Reshaping a nanobody against MtrA

The starting design was a nanobody modelled with all three of its binding loops, the CDRs, against a patch of helices and loops on the DNA-binding response regulator MtrA. Both chains are numbered sequentially as shown, without an antibody numbering scheme.

Target: MNNKLIFIVDDEPAICRLMRILLEDTGYDIKEFHNGAELMEELLHSALPELVLLDIMLPGMNGYDICRFIKNDPALKQIKVLLFSALSENEMKGKAETSGADAYFSKNIELEYLREKIVTAINPQL

Starting nanobody: QVQLVESGGGLVQPGRSLRLSCAASGYTFEFGFMAWYRQAPGKQRELVASIVLDFFIKYADSVKGRFTISRDNGKNTVYLQMNSLKPEDTAVYYCNVGIGAYWGQGTQVTVSS

This is the structural model for those sequences.
Amino acid sequence: MNNKLIFIVDDEPAICRLMRILLEDTGYDIKEFHNGAELMEELLHSALPELVLLDIMLPGMNGYDICRFIKNDPALKQIKVLLFSALSENEMKGKAETSGADAYFSKNIELEYLREKIVTAINPQL
Amino acid sequence: QVQLVESGGGLVQPGRSLRLSCAASGYTFEFGFMAWYRQAPGKQRELVASIVLDFFIKYADSVKGRFTISRDNGKNTVYLQMNSLKPEDTAVYYCNVGIGAYWGQGTQVTVSS
């Protein structure tokens, strides 16, 4: 089992490519998903990631609810979940905290800060 | 302590319907994975239906269009409505809550003329 696995869940392929480039030197394997149904199938049947980068506004589904599902299932709750969105962090704050997310951030932040948030989530001791 | 109590199994003729229920205690179902599995004699346990977040619903191909999974979060209960039953649906049906986490004792469904 490869325990250096990150899932990226976003319906915009350019965002997924950006995240892959941003994380290319971490040694993590990256799997991309473009909707919640693809993510759910993988979580139910396959190797689990250490971290999920989860877009809140996925087609047909609410990233806050997906996060609550992950955080409340005994088989999945160890997975780190970072929520991200075109919304501001102020707009996300209440729902992101209630969902149990490990962190949340706007897609409009600087790439260096975004990378720092992700790296910290997967290794908070650094 | 999570406990699951299944009910609604029995002996029925082909073409008839049954509704299985699984009531849970000691667990809150609001965002949980819930499923029905079945095991026929000499076969492996197989997924029949699953539901997450009221709209992630999956069915085995053999039951699509005939079976419906649903839940009532206020009653901590998951249901399986089984219509147009066939002899090949004969099995012990198990309730599962949480991905592989908690299991009921099973309820027998027998479809025979």

The nanobody's CDR2 laid hydrophobic side chains around the target's Met40, Met61 and Phe69, and its Lys58 formed a salt bridge with the target's Glu41. CDR1 reached the target's Leu44 and Arg68, while CDR3 lay along the loop from Asp73 to Leu76. Every structure here was computed, and every effect on binding is a prediction drawn from the modelled interface, with nothing measured.

Each step swapped nanobody residues in the baseline, the best design so far. The residues they touched belong to the target unless noted.

The first step was p.Ile99Val in CDR3, where isoleucine rested against Leu44, Asp73 and Leu76 and made a backbone hydrogen bond to Asp73. The predicted effect was negative. Valine kept all of these contacts, and the nanobody's Phe33 gained Phe69. Being a carbon shorter, valine may have filled the space less snugly.

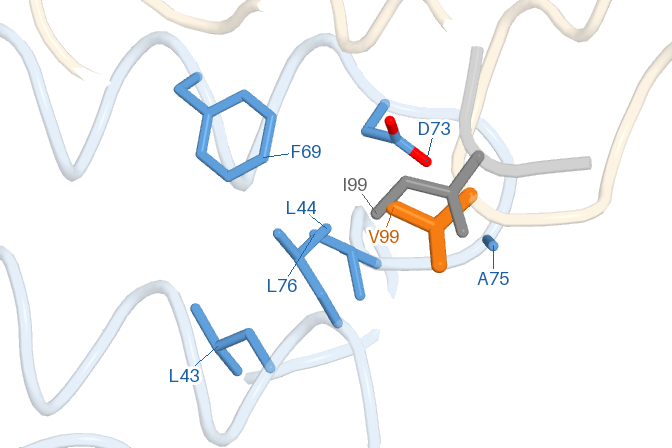
The p.Ile99Val swap near Leu44, Asp73 and Leu76, with the old side chain gray, the new one orange and target residues blue. The close-ups each come from a single predicted structure, whose polar contacts are dashed; a bond that most other predictions lack is treated as absent in the text.

Next came p.Val52Phe, at a CDR2 valine that leaned on Phe69. The predicted effect was strongly negative. The complex could no longer be modelled with confidence, so no new contacts could be trusted. The ring was probably too bulky for this spot.

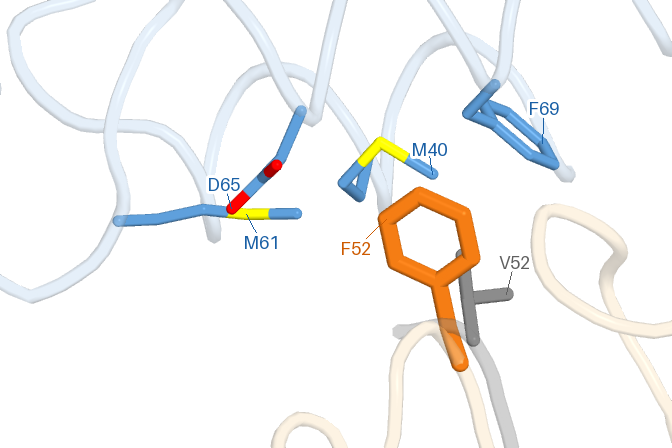
The p.Val52Phe swap with the target's Met40, Met61 and Phe69.

The third step was p.Phe56Trp + p.Gly98Tyr + p.Ala101Met. In CDR2, Phe56 covered Gly36, Ala37, Met40 and Met61; in CDR3, Gly98 grazed Asp73 and Ala101 met Pro74. Together they had a negative predicted effect. Tryptophan kept both methionines but traded Gly36 and Ala37 for Leu44, tyrosine lay against Asp73 and Pro74, and methionine stayed on Pro74. The added bulk may have disturbed the fit, though no one swap could be blamed.

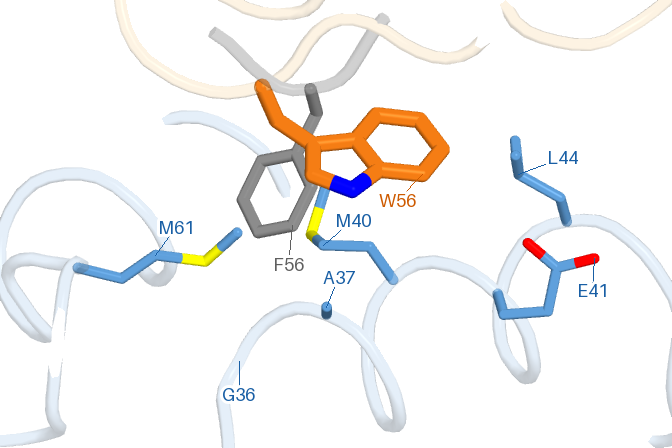
The p.Phe56Trp swap among the target's Gly36, Ala37, Met40, Leu44 and Met61.

Step four, p.Gly32Ala, changed a CDR1 glycine that had no stable contact with the target. The predicted effect was positive, and this became the baseline. Alanine only brushed Asn72, so it more likely helped by steadying the loop, since it allows fewer backbone shapes than glycine.

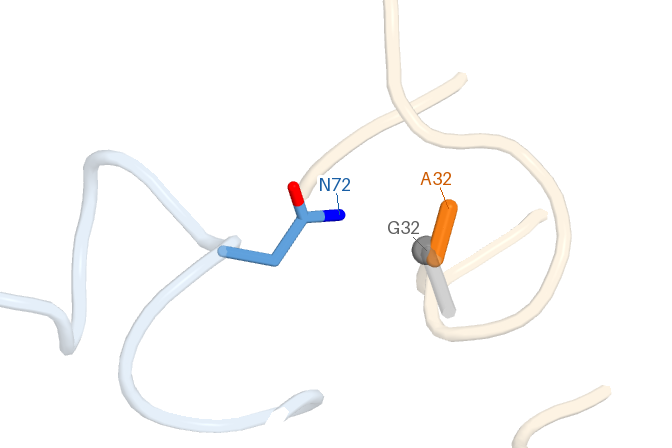
The p.Gly32Ala swap beside the target's Asn72.

Next door, p.Phe31Tyr added a hydroxyl to a ring lying against Asp65 and Arg68. The predicted effect was neutral, so the baseline stayed. Tyrosine held the same partners, and its hydroxyl apparently added little despite the charged surroundings.

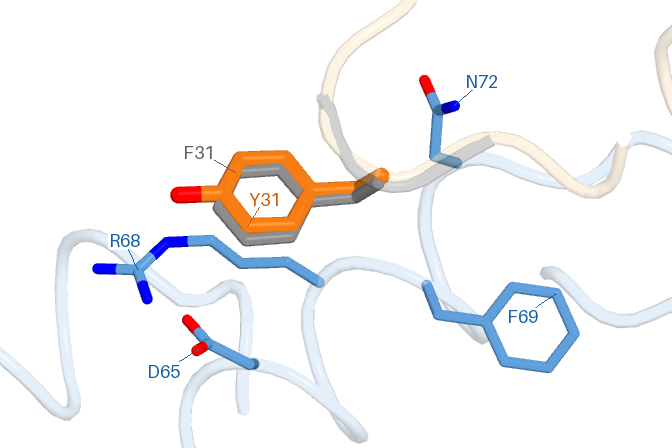
The p.Phe31Tyr swap near the target's Asp65 and Arg68.

Step six was p.Phe29Ile, at a CDR1 residue with no lasting hold on the target. Its predicted effect came out positive, and Ile29 was carried forward. Isoleucine made no steady contact either, leaving the gain unexplained by the interface. It may have supported the loop better from within.

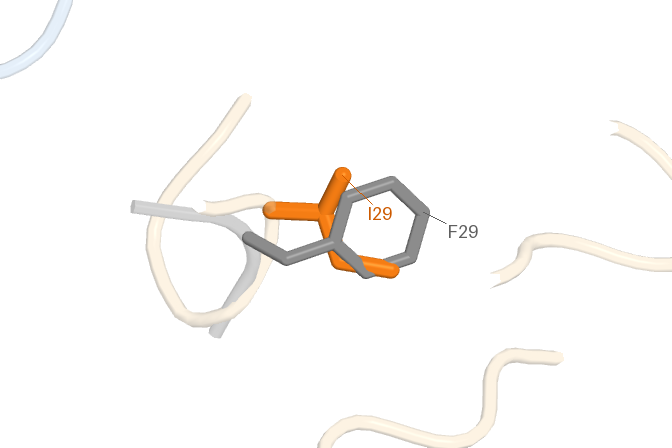
The p.Phe29Ile swap, with no target residue close enough to draw.

Then came p.Tyr27Glu + p.Phe31Met + p.Phe55Asp. In CDR1, Tyr27 hydrogen-bonded to Asn72, including its backbone, and rested on Pro74, while Phe31 met Asp65 and Arg68. CDR2's Phe55 covered Gly36, Met40 and Met61. The combination had a large negative predicted effect. Glutamate lost tyrosine's contacts and aspartate kept only Met61, whereas methionine retained both partners. The lost hydrogen bonds and a charge beside greasy methionines were plausible causes, but were not tested separately.

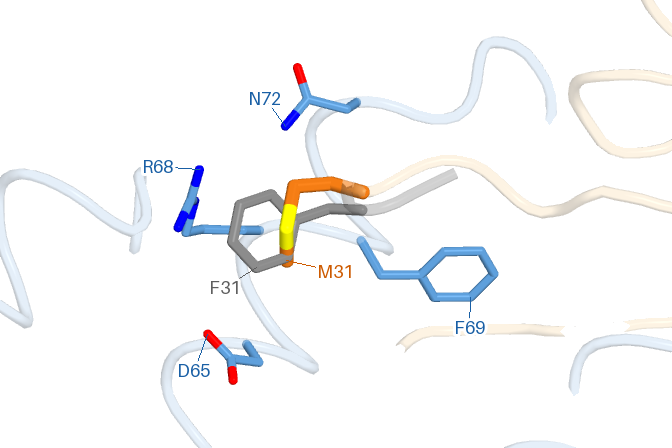
The p.Phe31Met swap with the target's Asp65, Arg68, Phe69 and Asn72.

Step eight tried p.Phe33Tyr on a CDR1 ring that sat against Leu44. The predicted effect was negligible, and the swap was not kept. Tyrosine also sat against Leu44, suggesting that the shared ring did the work.

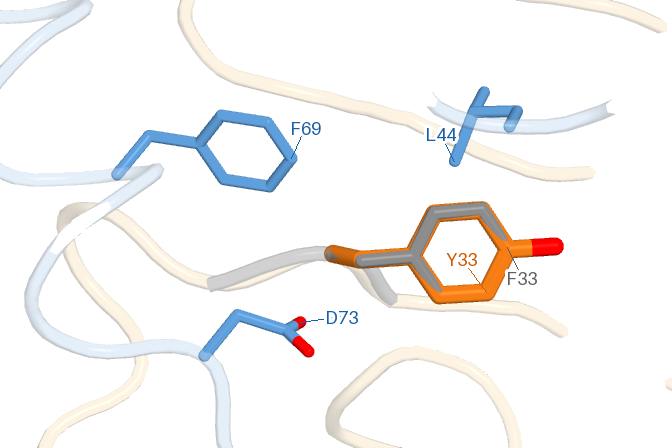
The p.Phe33Tyr swap near the target's Leu44, Phe69 and Asp73.

Step nine revisited p.Phe31Tyr, now with Ile29 in place and the phenylalanine still touching Asp65 and Arg68. Once more the predicted effect was neutral, and Phe31 stayed. The contacts were unchanged, so either ring seemed to serve.

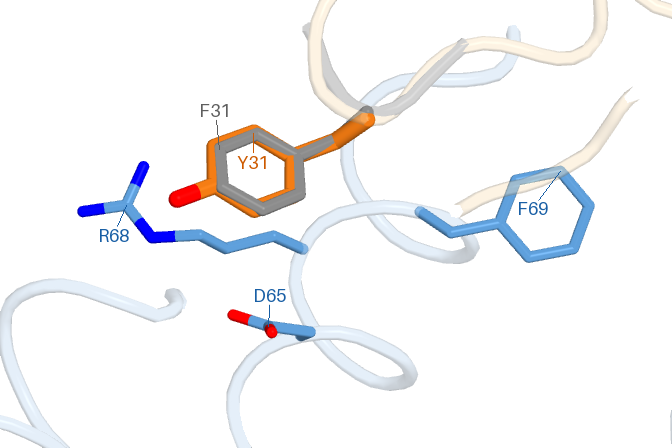
The p.Phe31Tyr swap beside the target's Asp65, Arg68 and Phe69.

Step ten combined p.Phe33Tyr + p.Met34Leu + p.Val52Ile. Phe33 touched Leu44, its CDR1 neighbor Met34 had no steady target contact, and Val52 by now met both Met40 and Phe69. The predicted effect was positive, and all three swaps entered the baseline. Tyrosine and isoleucine kept the same partners, and leucine gained none. Since Tyr33 alone had been neutral, the benefit probably involved the other swaps. Isoleucine may have filled a gap too small for phenylalanine, or leucine may have improved internal packing.

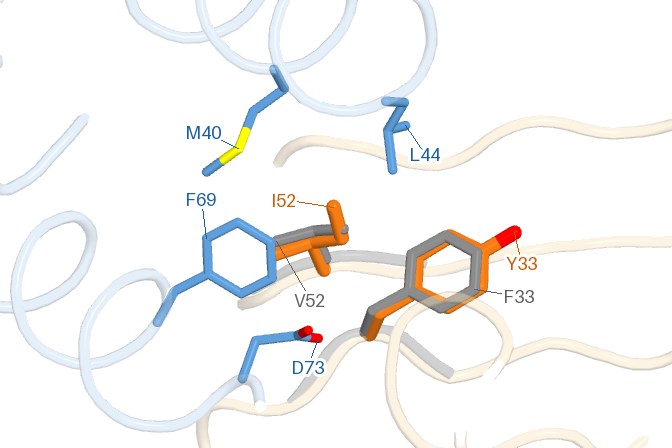
The p.Val52Ile and p.Phe33Tyr swaps with the target's Met40, Leu44 and Phe69.

With p.Phe56Ile, the change fell on a ring that now spanned Ala37, Met40, Glu41 and Leu44. This had a negative predicted effect. Isoleucine kept Ala37 and Met40 and reached Met61, but let go of Glu41 and Leu44. Nearby, the nanobody's Ile52 picked up Leu44, while its Leu53 lost Ile66 and its Phe55 lost Gly36 and Met40. A ring of phenylalanine's size may have helped seat the whole loop.

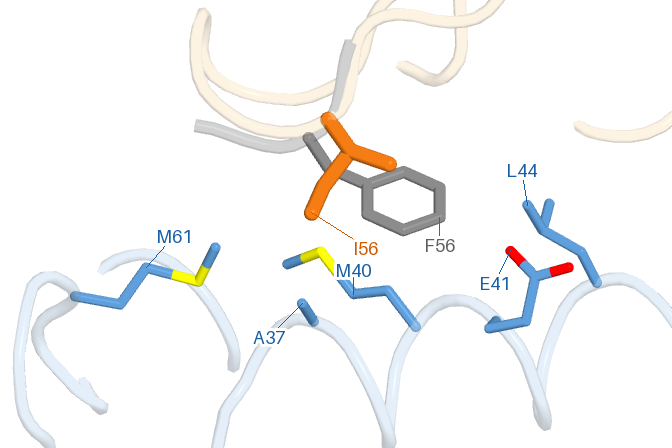
The p.Phe56Ile swap among the target's Ala37, Met40, Glu41, Leu44 and Met61.

Step twelve was p.Phe31Tyr + p.Leu53Asn + p.Phe55Leu. Phe31 touched Asp65 and Arg68, CDR2's Leu53 touched Asp65 and Ile66, and Phe55 covered Gly36, Met40 and Met61. The predicted effect was negative. Tyrosine kept only Arg68, while asparagine and leucine each met only Met61. As Tyr31 had been harmless alone, reduced hydrophobic coverage by CDR2 was the likelier cause.

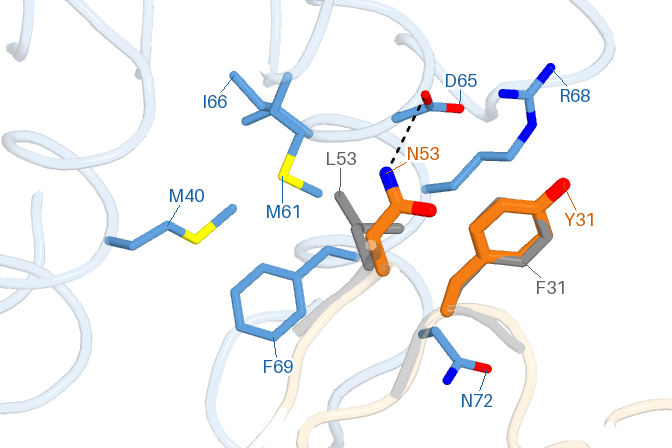
The p.Phe31Tyr and p.Leu53Asn swaps near the target's Met61, Asp65, Ile66 and Arg68.

Back in CDR3, p.Ile99Met replaced the isoleucine that touched Leu44, Asp73 and Leu76 and hydrogen-bonded through its backbone to Asp73. Here the predicted effect was negative. Methionine reached the same residues, but the hydrogen bond was gone. Taken with the valine result, this suggested that the site favored both isoleucine's size and its branched shape.

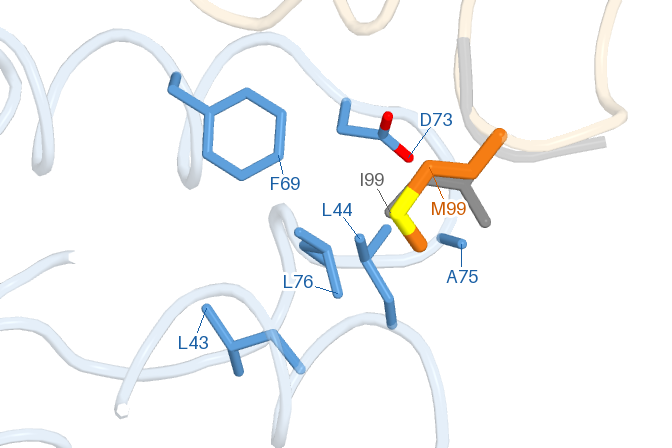
The p.Ile99Met swap near the target's Leu44, Asp73 and Leu76.

Step fourteen, p.Thr28Gly, removed a CDR1 side chain that only skimmed Asn72. The predicted effect was essentially nil, and the baseline stood. Glycine skimmed Asn72 too, although the nanobody's Tyr27 slipped off Pro74. The threonine seemed to contribute little.

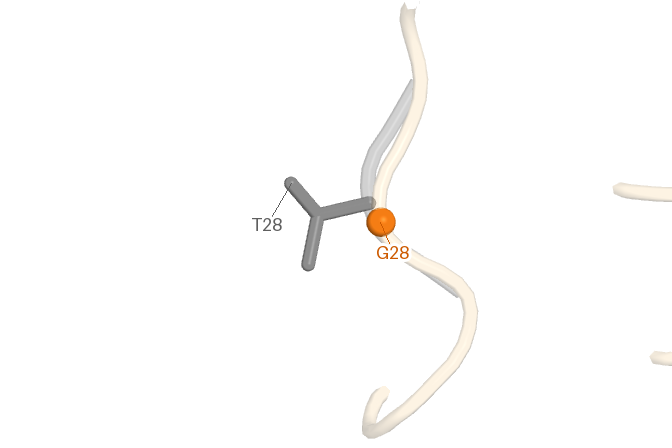
The p.Thr28Gly swap, with no target residue near enough to show.

Next was p.Tyr27Arg + p.Phe31Tyr + p.Leu53Trp. Tyr27 hydrogen-bonded to Asn72 and rested on Pro74, Phe31 met Asp65 and Arg68, and Leu53 met Asp65 and Ile66. For the set, the predicted effect was negative. Arginine kept only the bond to Asn72's backbone, and Tyr31 traded Asp65 for Asn72. Tryptophan added Met40 and Met61, but the nanobody's Ile52 and Phe55 both lost Met40. The large ring may have displaced its neighbors, though losing Tyr27 could also have mattered.

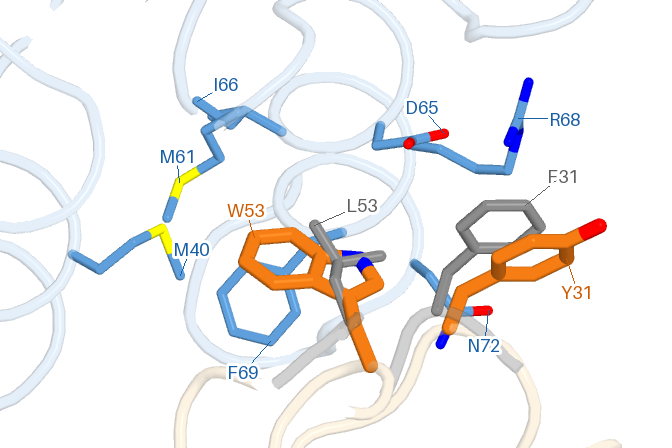
The p.Leu53Trp and p.Phe31Tyr swaps with the target's Met40, Met61, Asp65, Ile66 and Arg68.

Step sixteen, p.Ala32Leu, enlarged a residue that lightly touched Phe69 and Asn72. The predicted effect proved negative. Leucine pressed against Asn72 and Asp73, and the nanobody's Tyr33 gained a backbone hydrogen bond to Asp73. However, its Tyr27 lost the bond to Asn72's backbone, its Leu53 lost Ile66 and its Phe55 lost Gly36. There was seemingly room for a methyl group, while leucine shifted the surrounding loops.

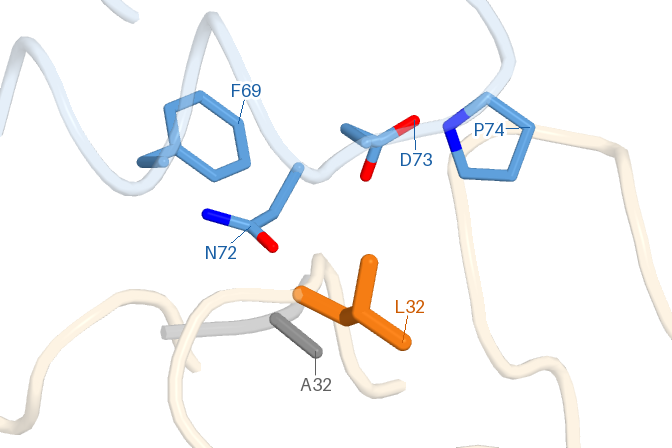
The p.Ala32Leu swap near the target's Phe69, Asn72 and Asp73.

The best design was therefore the baseline from step ten, carrying p.Phe29Ile + p.Gly32Ala + p.Phe33Tyr + p.Met34Leu + p.Val52Ile. Its interface was modelled with confidence, and its predicted binding was far better than the starting design's.

Final nanobody: QVQLVESGGGLVQPGRSLRLSCAASGYTIEFAYLAWYRQAPGKQRELVASIILDFFIKYADSVKGRFTISRDNGKNTVYLQMNSLKPEDTAVYYCNVGIGAYWGQGTQVTVSS

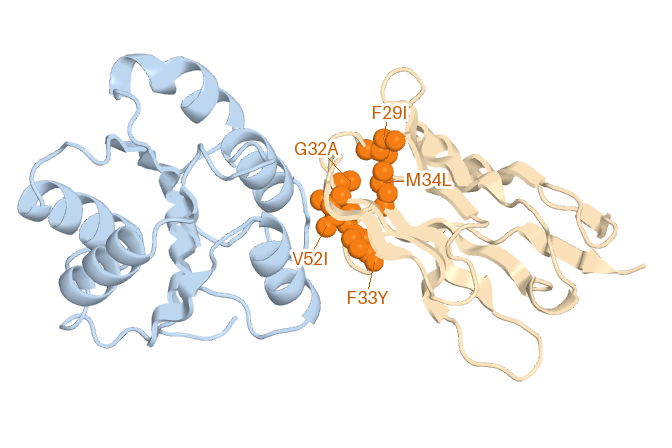
The whole final complex, with the target pale blue, the nanobody pale orange and the changed side chains as orange spheres.

Against this target, the predictions favored a closely fitted hydrophobic CDR2: Ile52 on Met40 and Phe69, Leu53 on Asp65 and Ile66, and phenylalanines at 55 and 56 over the surface around Met40. Lys58's salt bridge to Glu41 persisted but was never tested. CDR3 did best with Ile99, which filled the site by Leu44 and Leu76 and bonded through its backbone to Asp73. In CDR1, the best design kept Tyr27 hydrogen-bonded to Asn72, and either phenylalanine or tyrosine served at 31 and 33. Ile29 and Ala32 helped with little or no direct contact.

The predictions argued against bulk at nanobody positions 32 and 52, valine or methionine at 99, and isoleucine at 56. Less certainly, because these swaps came in groups, they also disfavored charged residues at 27, polar or smaller residues at 53 and 55, and tryptophan at 53 or 56. Modest changes that preserved the existing contacts fared better than big side chains that made new ones.